Q: How does an antibody grip a loop that mixes greasy methionine and phenylalanine side chains with polar backbone groups, beside strands bearing aromatic and charged residues? That is the problem at this site on a secretion system C-terminal sorting domain-containing protein from Cytophagales.

Target: MNTYQDSVKHLLNIEVGIKTLENVKVTLYNMFGQAVLSTITNISNGKVTLKVATLSHGTYQAHIQTADRLVVKRVVKQ

Starting Fv: VH: EVQLVESGGGLVQPKGSLKLSCAASGFTFSDFNMNWVRQAPGKGLEWVARILSKSYGSVTYYADSVKDRFTISRDDSQSMLYLQMNNLKTEDTAMYYCVRIPIYYWGQGTSVTVSS VL: DIQMTQSPASLSASVGETVTITCRASGNVKNFLAWFQQKQGKSPQLLVYNAFLLGDGVPSRFSGSGSGTQYSLKINSLQPEDFGSYYCQHNDEYSLTFGGGTKLEIK

In silico complex, binder last:
């Protein structure tokens, strides 16, 4: 799993392995498929960064959508 | 492109059994929760069953109306979703849809008719 | 456990009008509510999720709002392709629950 967190700033960094100049839609889903966070951001150095202060500890699925691709990553908030 | 293709519907007598299949392609099937949703002729949508993704242990949930009669399952190696329907009743007559969550994609449906 | 009451059951409107469809829940659904459109003879399609977020490719004339137990779908400036059936849906931890549907017909 290519993720890491900054617990002091409540940041979650997700390596997605895609390089694009376009903004991407990022959505976090809990285990029941509920969208608990959704934002439009960019990919910087193959990563997206999310503010996750409002999320409970646990496992989530991150969906990173570009115009022509969908990348799904399993992420854990500690 | 994402596709969900249901099959296995047909005409069956009450108390009979039927197994529905849904072939998934165009996405990593094991990453998604999957559902069956049905629609009786001329009626609204009714959720039937859910199976969570592999990473969540493929846990299953059922609507009260089908509990103990229907079994949802998945084969992640073949990207297949199944619904085993036992002890069928006339009120199970419906179009059955395979639905991907969290990003919703609906199949075209397969028709089940339970009639004497 | 949560029941979804959708109103109205049917609605007639003209192209260019603005309409609102309402979904009331028997308990707090915490914005885990989606709206779907179903055209005659077709599968449902996502319009809104998380109460207010548009699905991909959905025109901006659609909008969702509400919180707690009361939610609405608004369609501004109706187009010919907007006529059909609409359903709200709650995504609970264990199950999905649909509203009874609203049939939107051309006047």
């Amino acid at each position: 799993m290519n993720t890491y967190q900054d617990s002091v700033k409540h940041l979650l960094n997700i390596e997605v392995g895609i390089k694009t100049l376009e903004n991407v839609k990022v959505t976090l889903y809990n285990m029941f498929g509920q969208a608990v966070l959704s934002t439009i951001t960019n990919i910087s150095n193959g990563k997206v960064t999310l503010k996750v202060a409002t999320l409970s500890h646990g496992t989530y699925q991150a969906h990173i959508q570009t115009a022509d691709r969908l990348v799904v990553k399993r992420v854990v908030k500690q | 492109e994402v596709q969900l293709v249901e099959s296995g519907g047909g005409l069956v007598q009450p108390k009979g059994s039927l197994k529905l299949s849904c072939a998934a392609s165009g996405f990593t099937f094991s990453d998604f929760n999957m559902n069956w949703v049905r629609q009786a002729p001329g009626k609204g949508l009714e959720w039937v069953a859910r199976i969570l993704s592999k990473s969540y242990g493929s846990v299953t949930y059922y609507a009260d109306s089908v509990k103990d009669r229907f079994t949802i399952s998945r084969d992640d190696s073949q990207s297949m979703l199944y619904l085993q329907m036992n002890n069928l009743k006339t009120e199970d007559t419906a179009m059955y849809y395979c639905v991907r969550i969290p990003i919703y994609y609906w199949g075209q449906g397969t028709s089940v008719t339970v009639s004497s | 456990d949560i029941q979804m009451t959708q109103s109205p059951a049917s609605l007639s409107a003209s192209v260019g009008e603005t309409v609102t469809i309402t979904c009331r829940a028997s308990g707090n659904v915490k914005n885990f509510l989606a709206w779907f459109q179903q055209k005659q003879g077709k599968s449902p399609q996502l319009l809104v999720y998380n109460a207010f977020l548009l699905g991909d490719g959905v025109p901006s004339r659609f909008s969702g709002s509400g919180s707690g137990t009361q939610y609405s779908l608004k369609i501004n400036s109706l187009q010919p392709e907007d006529f059909g059936s609409y359903y709200c849906q709650h995504n609970d931890e264990y199950s999905l629950t649909f509203g009874g549907g609203t049939k939107l017909e051309i006047k």

A: It has to cover nonpolar surface while giving buried polar groups hydrogen-bond partners. All structures and binding outcomes here are computed predictions, not measurements. Antibody residues are marked VH or VL, and numbering is sequential along each chain.

Q: Are VH N33L, VL F32Y and VL G55D together likely to hurt the interaction?

A: No, they should help, and all are kept. VH 33 trades a hydrogen bond to the target M31 backbone for packing against target F32, plausibly a good match for leucine. VL Y32 still rests on target Q34 but leaves A35 and V36. VL 55 makes no steady contact either way.

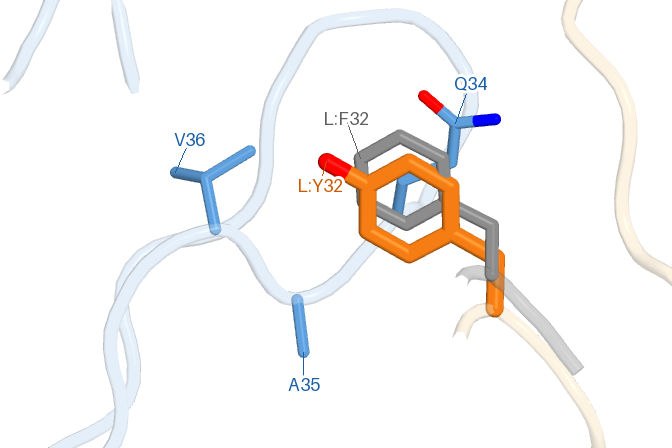
VL F32Y beside target Q34, A35 and V36, with the old side chain gray, the new one orange and the target's residues blue. Dashes in these pictures mark polar contacts in a single prediction; the text follows the consensus of the predictions, so the two can differ.

Q: Does a variant with VH F32L, VH I101S, VL N91F and VL E93D lose affinity?

A: Yes, predicted affinity falls sharply, and no reliable complex emerges. Phenylalanine cannot reproduce the side-chain hydrogen bonds from VL N91 to the target F32 and G33 backbone, though any of the four replacements may contribute.

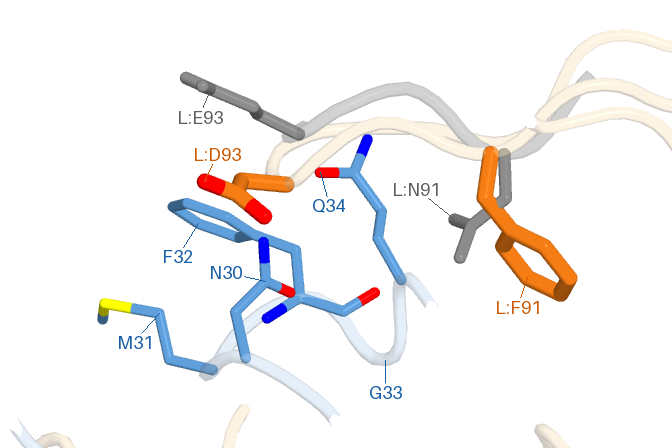
VL N91F and VL E93D, overlaid on the earlier design's pose, near target F32, G33 and Q34.

Q: What is the predicted effect of VH D31S, VH L33N and VL E93D?

A: Negative. VH N33 regains its bond to target M31, VH R50 bonds to target F32, and VL D93 adds a bond to target Q34. Losing the leucine's packing on target F32 may outweigh these gains.

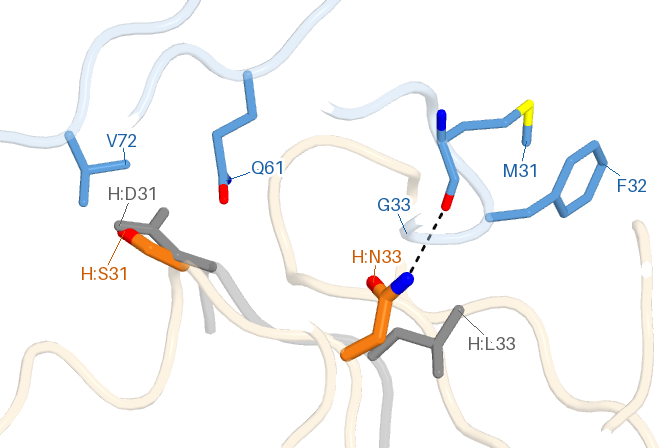
VH L33N and VH D31S with target M31, F32 and Q61.

Q: Would VL D92R and VL Y94L be worth keeping?

A: No, modelled binding declines. VL 92 stays peripheral and VL 94 still lies against target F32. However, VL N91 loses its bond to target G33 and VL E93 its packing on target F32, suggesting that the neighbours are disturbed.

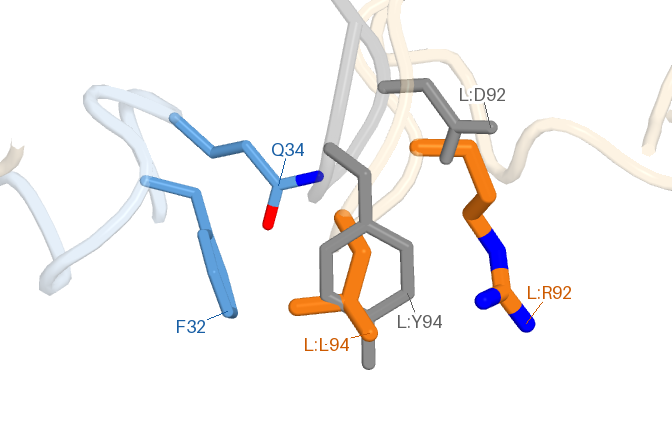
VL D92R and VL Y94L beside target F32 and Q34.

Q: Would VH R50T, VL Y49E and VL L53I make it bind any differently?

A: Yes, more weakly in the prediction. VL Y49 hydrogen-bonds to target K25, whereas glutamate, despite its complementary charge, only grazes target Y29. The other two positions have little contact before or after.

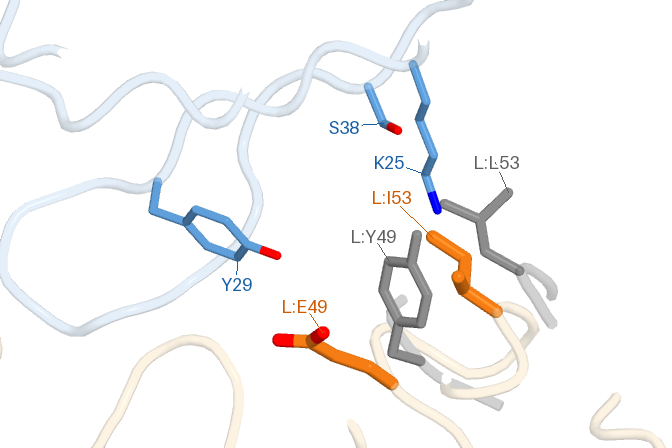
VL Y49E and VL L53I near target K25, Y29 and S38.

Q: True or false: VH D31S, VH L33N and VL Y32F change binding very little.

A: False; predicted binding deteriorates greatly, with no dependable pose. This step removes both the leucine on target F32 and the tyrosine on target Q34. Those losses may compound, but there are no new contacts to check.

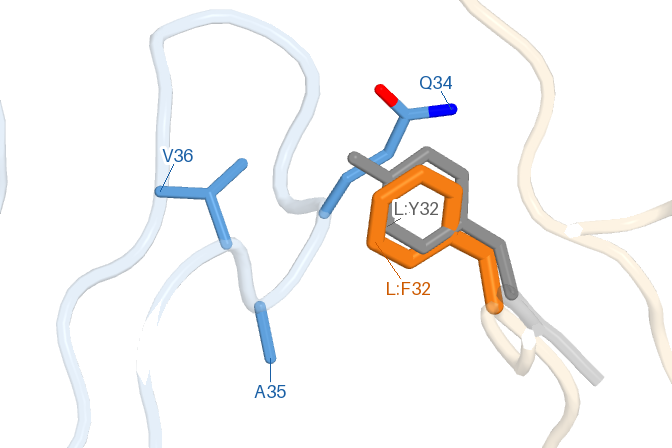
VL Y32F with target Q34, A35 and V36.

Q: Are VH D31L and VL D92G likely to hurt?

A: No, they should help, and both join the best design so far. VH 31 keeps its backbone bond to target Q61 and now packs against target V72, a nonpolar partner suited to leucine. VL 92 still only brushes the target, and its share of the gain is unknown.

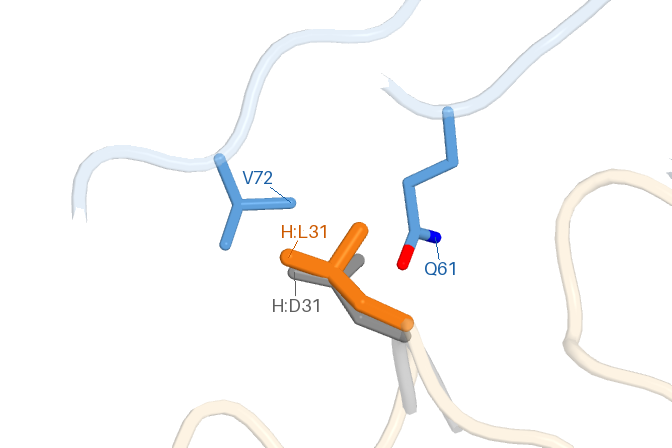
VH D31L beside target Q61 and V72.

Q: Do VH F32N, VL Y32F, VL N91E and VL Y94Q cost affinity?

A: Yes, a large loss is predicted, and the binding geometry becomes uncertain. Glutamate lacks the amide donor that VL N91 offers the target backbone, and VH 32 gives up the ring that met target H63. Either could matter.

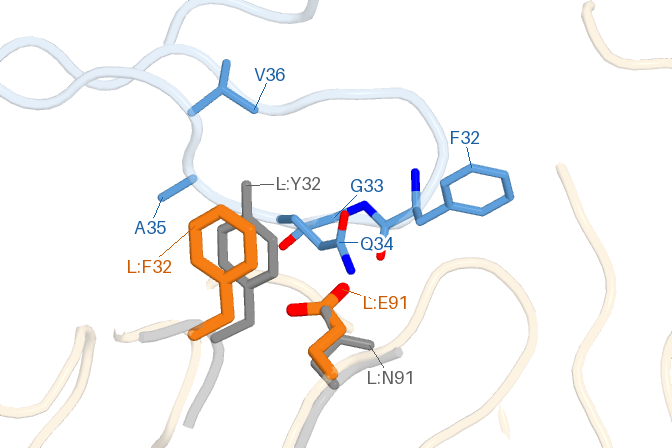
VL Y32F and VL N91E, overlaid on the earlier design's pose, along target F32 to V36.

Q: What is the computed effect of VH R50E, VL L53I, VL N91G and VL Y94L?

A: Negative, and strongly so, with no trustworthy pose. Of the residues replaced, only VL N91 makes substantial contact, so losing its bonds to the target loop is the leading suspect.

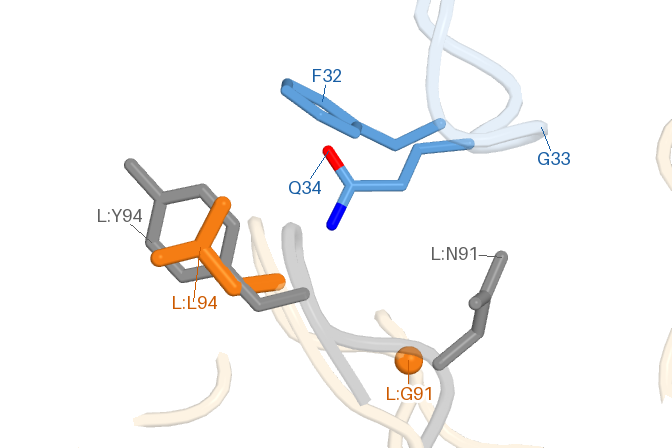
VL N91G and VL Y94L, overlaid on the earlier design's pose, near target F32, G33 and Q34.

Q: Would VH Y56M and VL N91Q be worth adopting?

A: No, predicted binding declines. Glutamine preserves the bonds to the target loop and adds packing on target Q34. Methionine still covers target M31 and T59 but loses the tyrosine's bond to the T59 backbone. That loss, or the longer amide's fit, might be responsible.

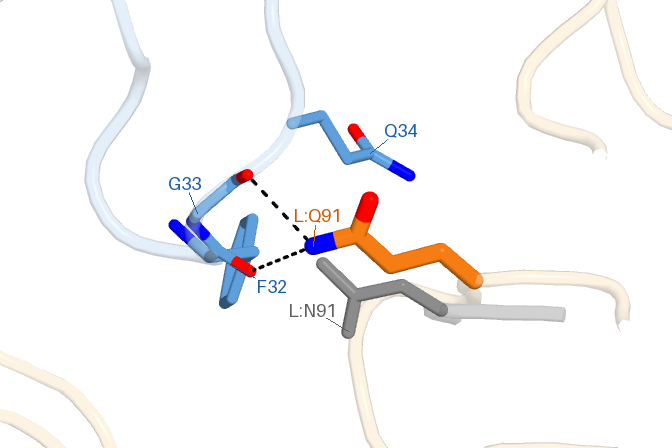
VL N91Q with target F32, G33 and Q34.

Q: Would it bind differently with VH F32Y, VH Y56N, VH I103P and VL E93K?

A: Yes, more strongly by prediction, and all four carry forward. The contacts do not explain why. VH 32 and VH 103 loosen on target H63, VH N56 keeps target M31 but releases T59, and VL 93 stays on target F32. VH I101 does gain packing on target G33.

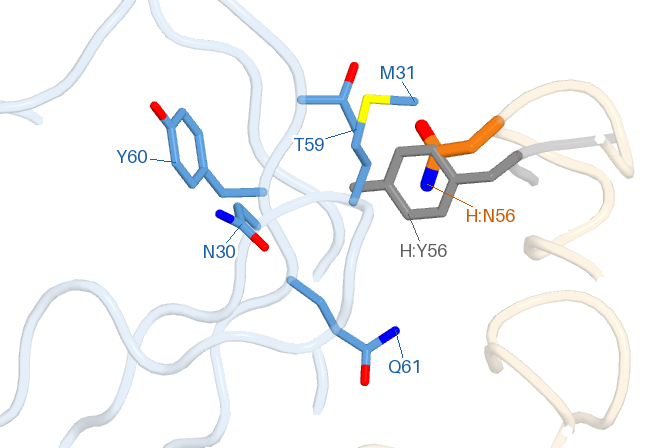
VH Y56N near target M31 and T59.

Q: True or false: VH Y32F, VH N56Y, VH P103I and VL K93S make little difference.

A: False; computed binding deteriorates. VH Y56 recovers its bond to target T59 and VH I103 packs on target H63 and L70, yet VH I101 loses its packing on target G33, and VL N50 on target A35. The fit around the loop may matter more.

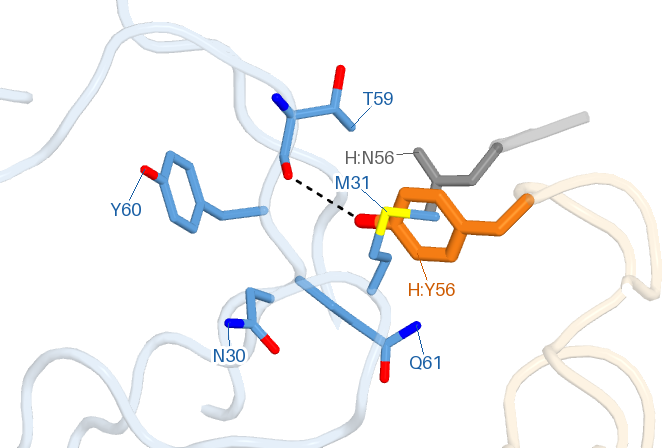
VH N56Y beside target M31, T59 and Q61.

Q: Are VH L31G, VH Y104P and VL L53V likely to harm binding?

A: No, they should improve it, and they are retained. Glycine keeps the bond to target Q61, which needs only backbone, while the other two positions have little or no contact. The benefit may be indirect: VH S55 now packs on target R74, VH P102 on target G33, and VL N50 bonds to target Y29.

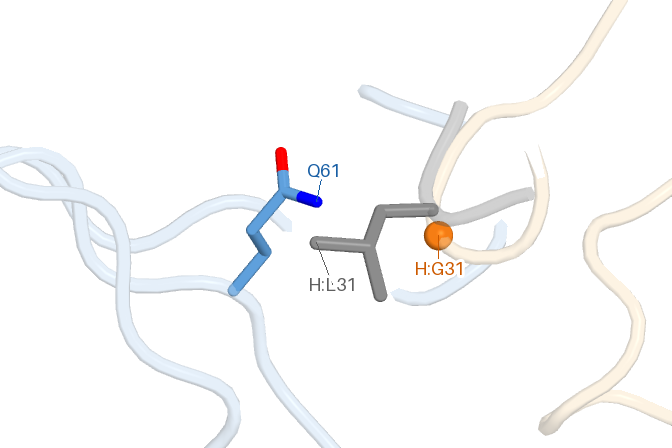
VH L31G with target Q61.

Q: Does a variant with VH S55P, VH P102T, VL Y32D and VL K93Q lose affinity?

A: Yes, the expected loss is large. VH T102 and VL Q93 preserve their predecessors' packing, but VH P55 only skims target R74, and VL D32 scarcely reaches target Q34. The VL N50 bond to target Y29 also disappears. These losses probably add up.

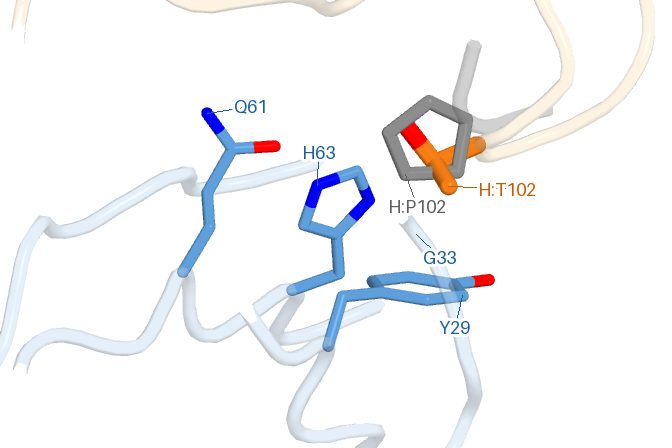
VH P102T near target Y29 and G33.

Q: What is the modelled effect of VL N50F and VL G92F?

A: Negative, by a wide margin. VL 50 exchanges its hydrogen bond to target Y29 for packing on target A35 and S38, apparently a poor trade. VL F92 finds little to touch, and VH S55 loses its packing on target R74.

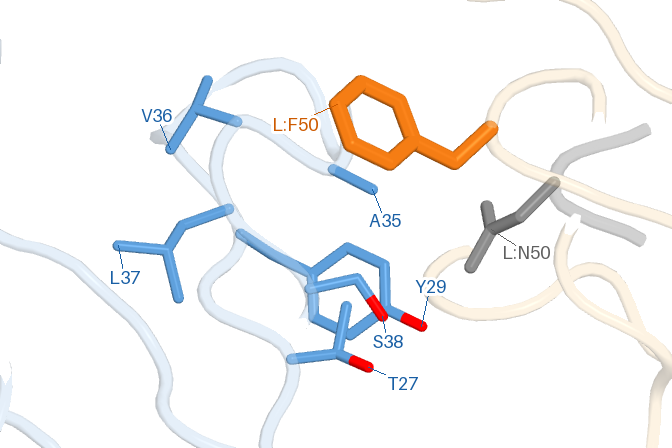
VL N50F with target Y29, A35 and S38.

Q: Would VH Y32F, VH N56Y, VL Y32F and VL D55G be worth keeping?

A: No, predicted binding declines. The phenylalanines retain packing on target Q61 and Q34, and VH Y56 again bonds to target T59. Lost packing between VH S55 and target R74 offers a possible explanation.

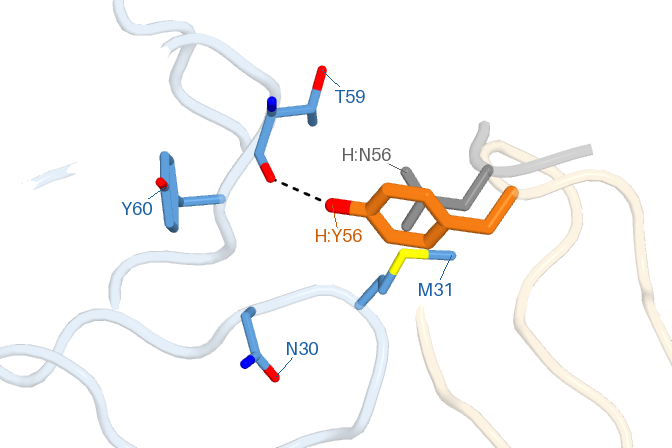
VH N56Y near target M31 and T59.

Q: Which design comes out best overall?

A: The one formed at the step with VH L31G, VH Y104P and VL L53V. It is predicted to bind far better than the start, with a confidently modelled interface.

Final Fv: VH: EVQLVESGGGLVQPKGSLKLSCAASGFTFSGYLMNWVRQAPGKGLEWVARILSKSNGSVTYYADSVKDRFTISRDDSQSMLYLQMNNLKTEDTAMYYCVRIPPPYWGQGTSVTVSS VL: DIQMTQSPASLSASVGETVTITCRASGNVKNYLAWFQQKQGKSPQLLVYNAFVLDDGVPSRFSGSGSGTQYSLKINSLQPEDFGSYYCQHNGKYSLTFGGGTKLEIK

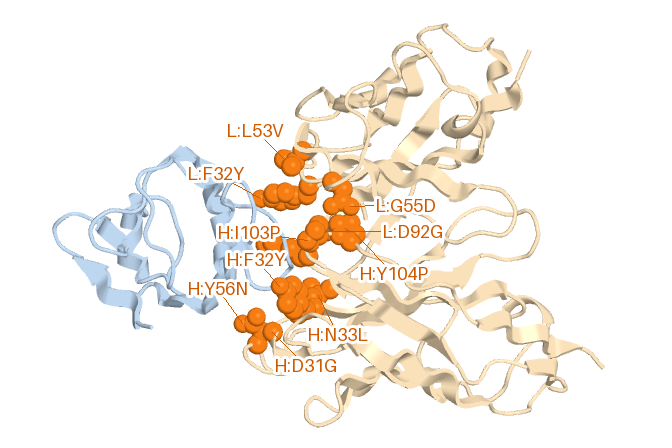
The whole final complex, with the target pale blue, the binder pale orange and side chains that differ from the start as orange spheres.

Q: What does this target want from a binder?

A: The predictions favor surrounding its M31 to Q34 loop with packing while hydrogen-bonding to the backbone. VH L33, VH L52 and VL K93 cover target F32, VH I101 and VH P102 sit against target G33, VH N56 meets target M31, and VL Y32 lies on target Q34. The short amide of VL N91 bonds to the loop backbone. On the strands, they favor VL N50 bonding to target Y29, a small VH S55 against target R74, and the VH 31 backbone and VH Y32 ring at target Q61.

They disfavor every variant that replaces VL N91, VL Y32 or VH L33, as well as paired bulky rings at VL 50 and VL 92. Because the replacements come in groups, these individual preferences remain inferences, and an added hydrogen bond does not by itself mean better predicted binding.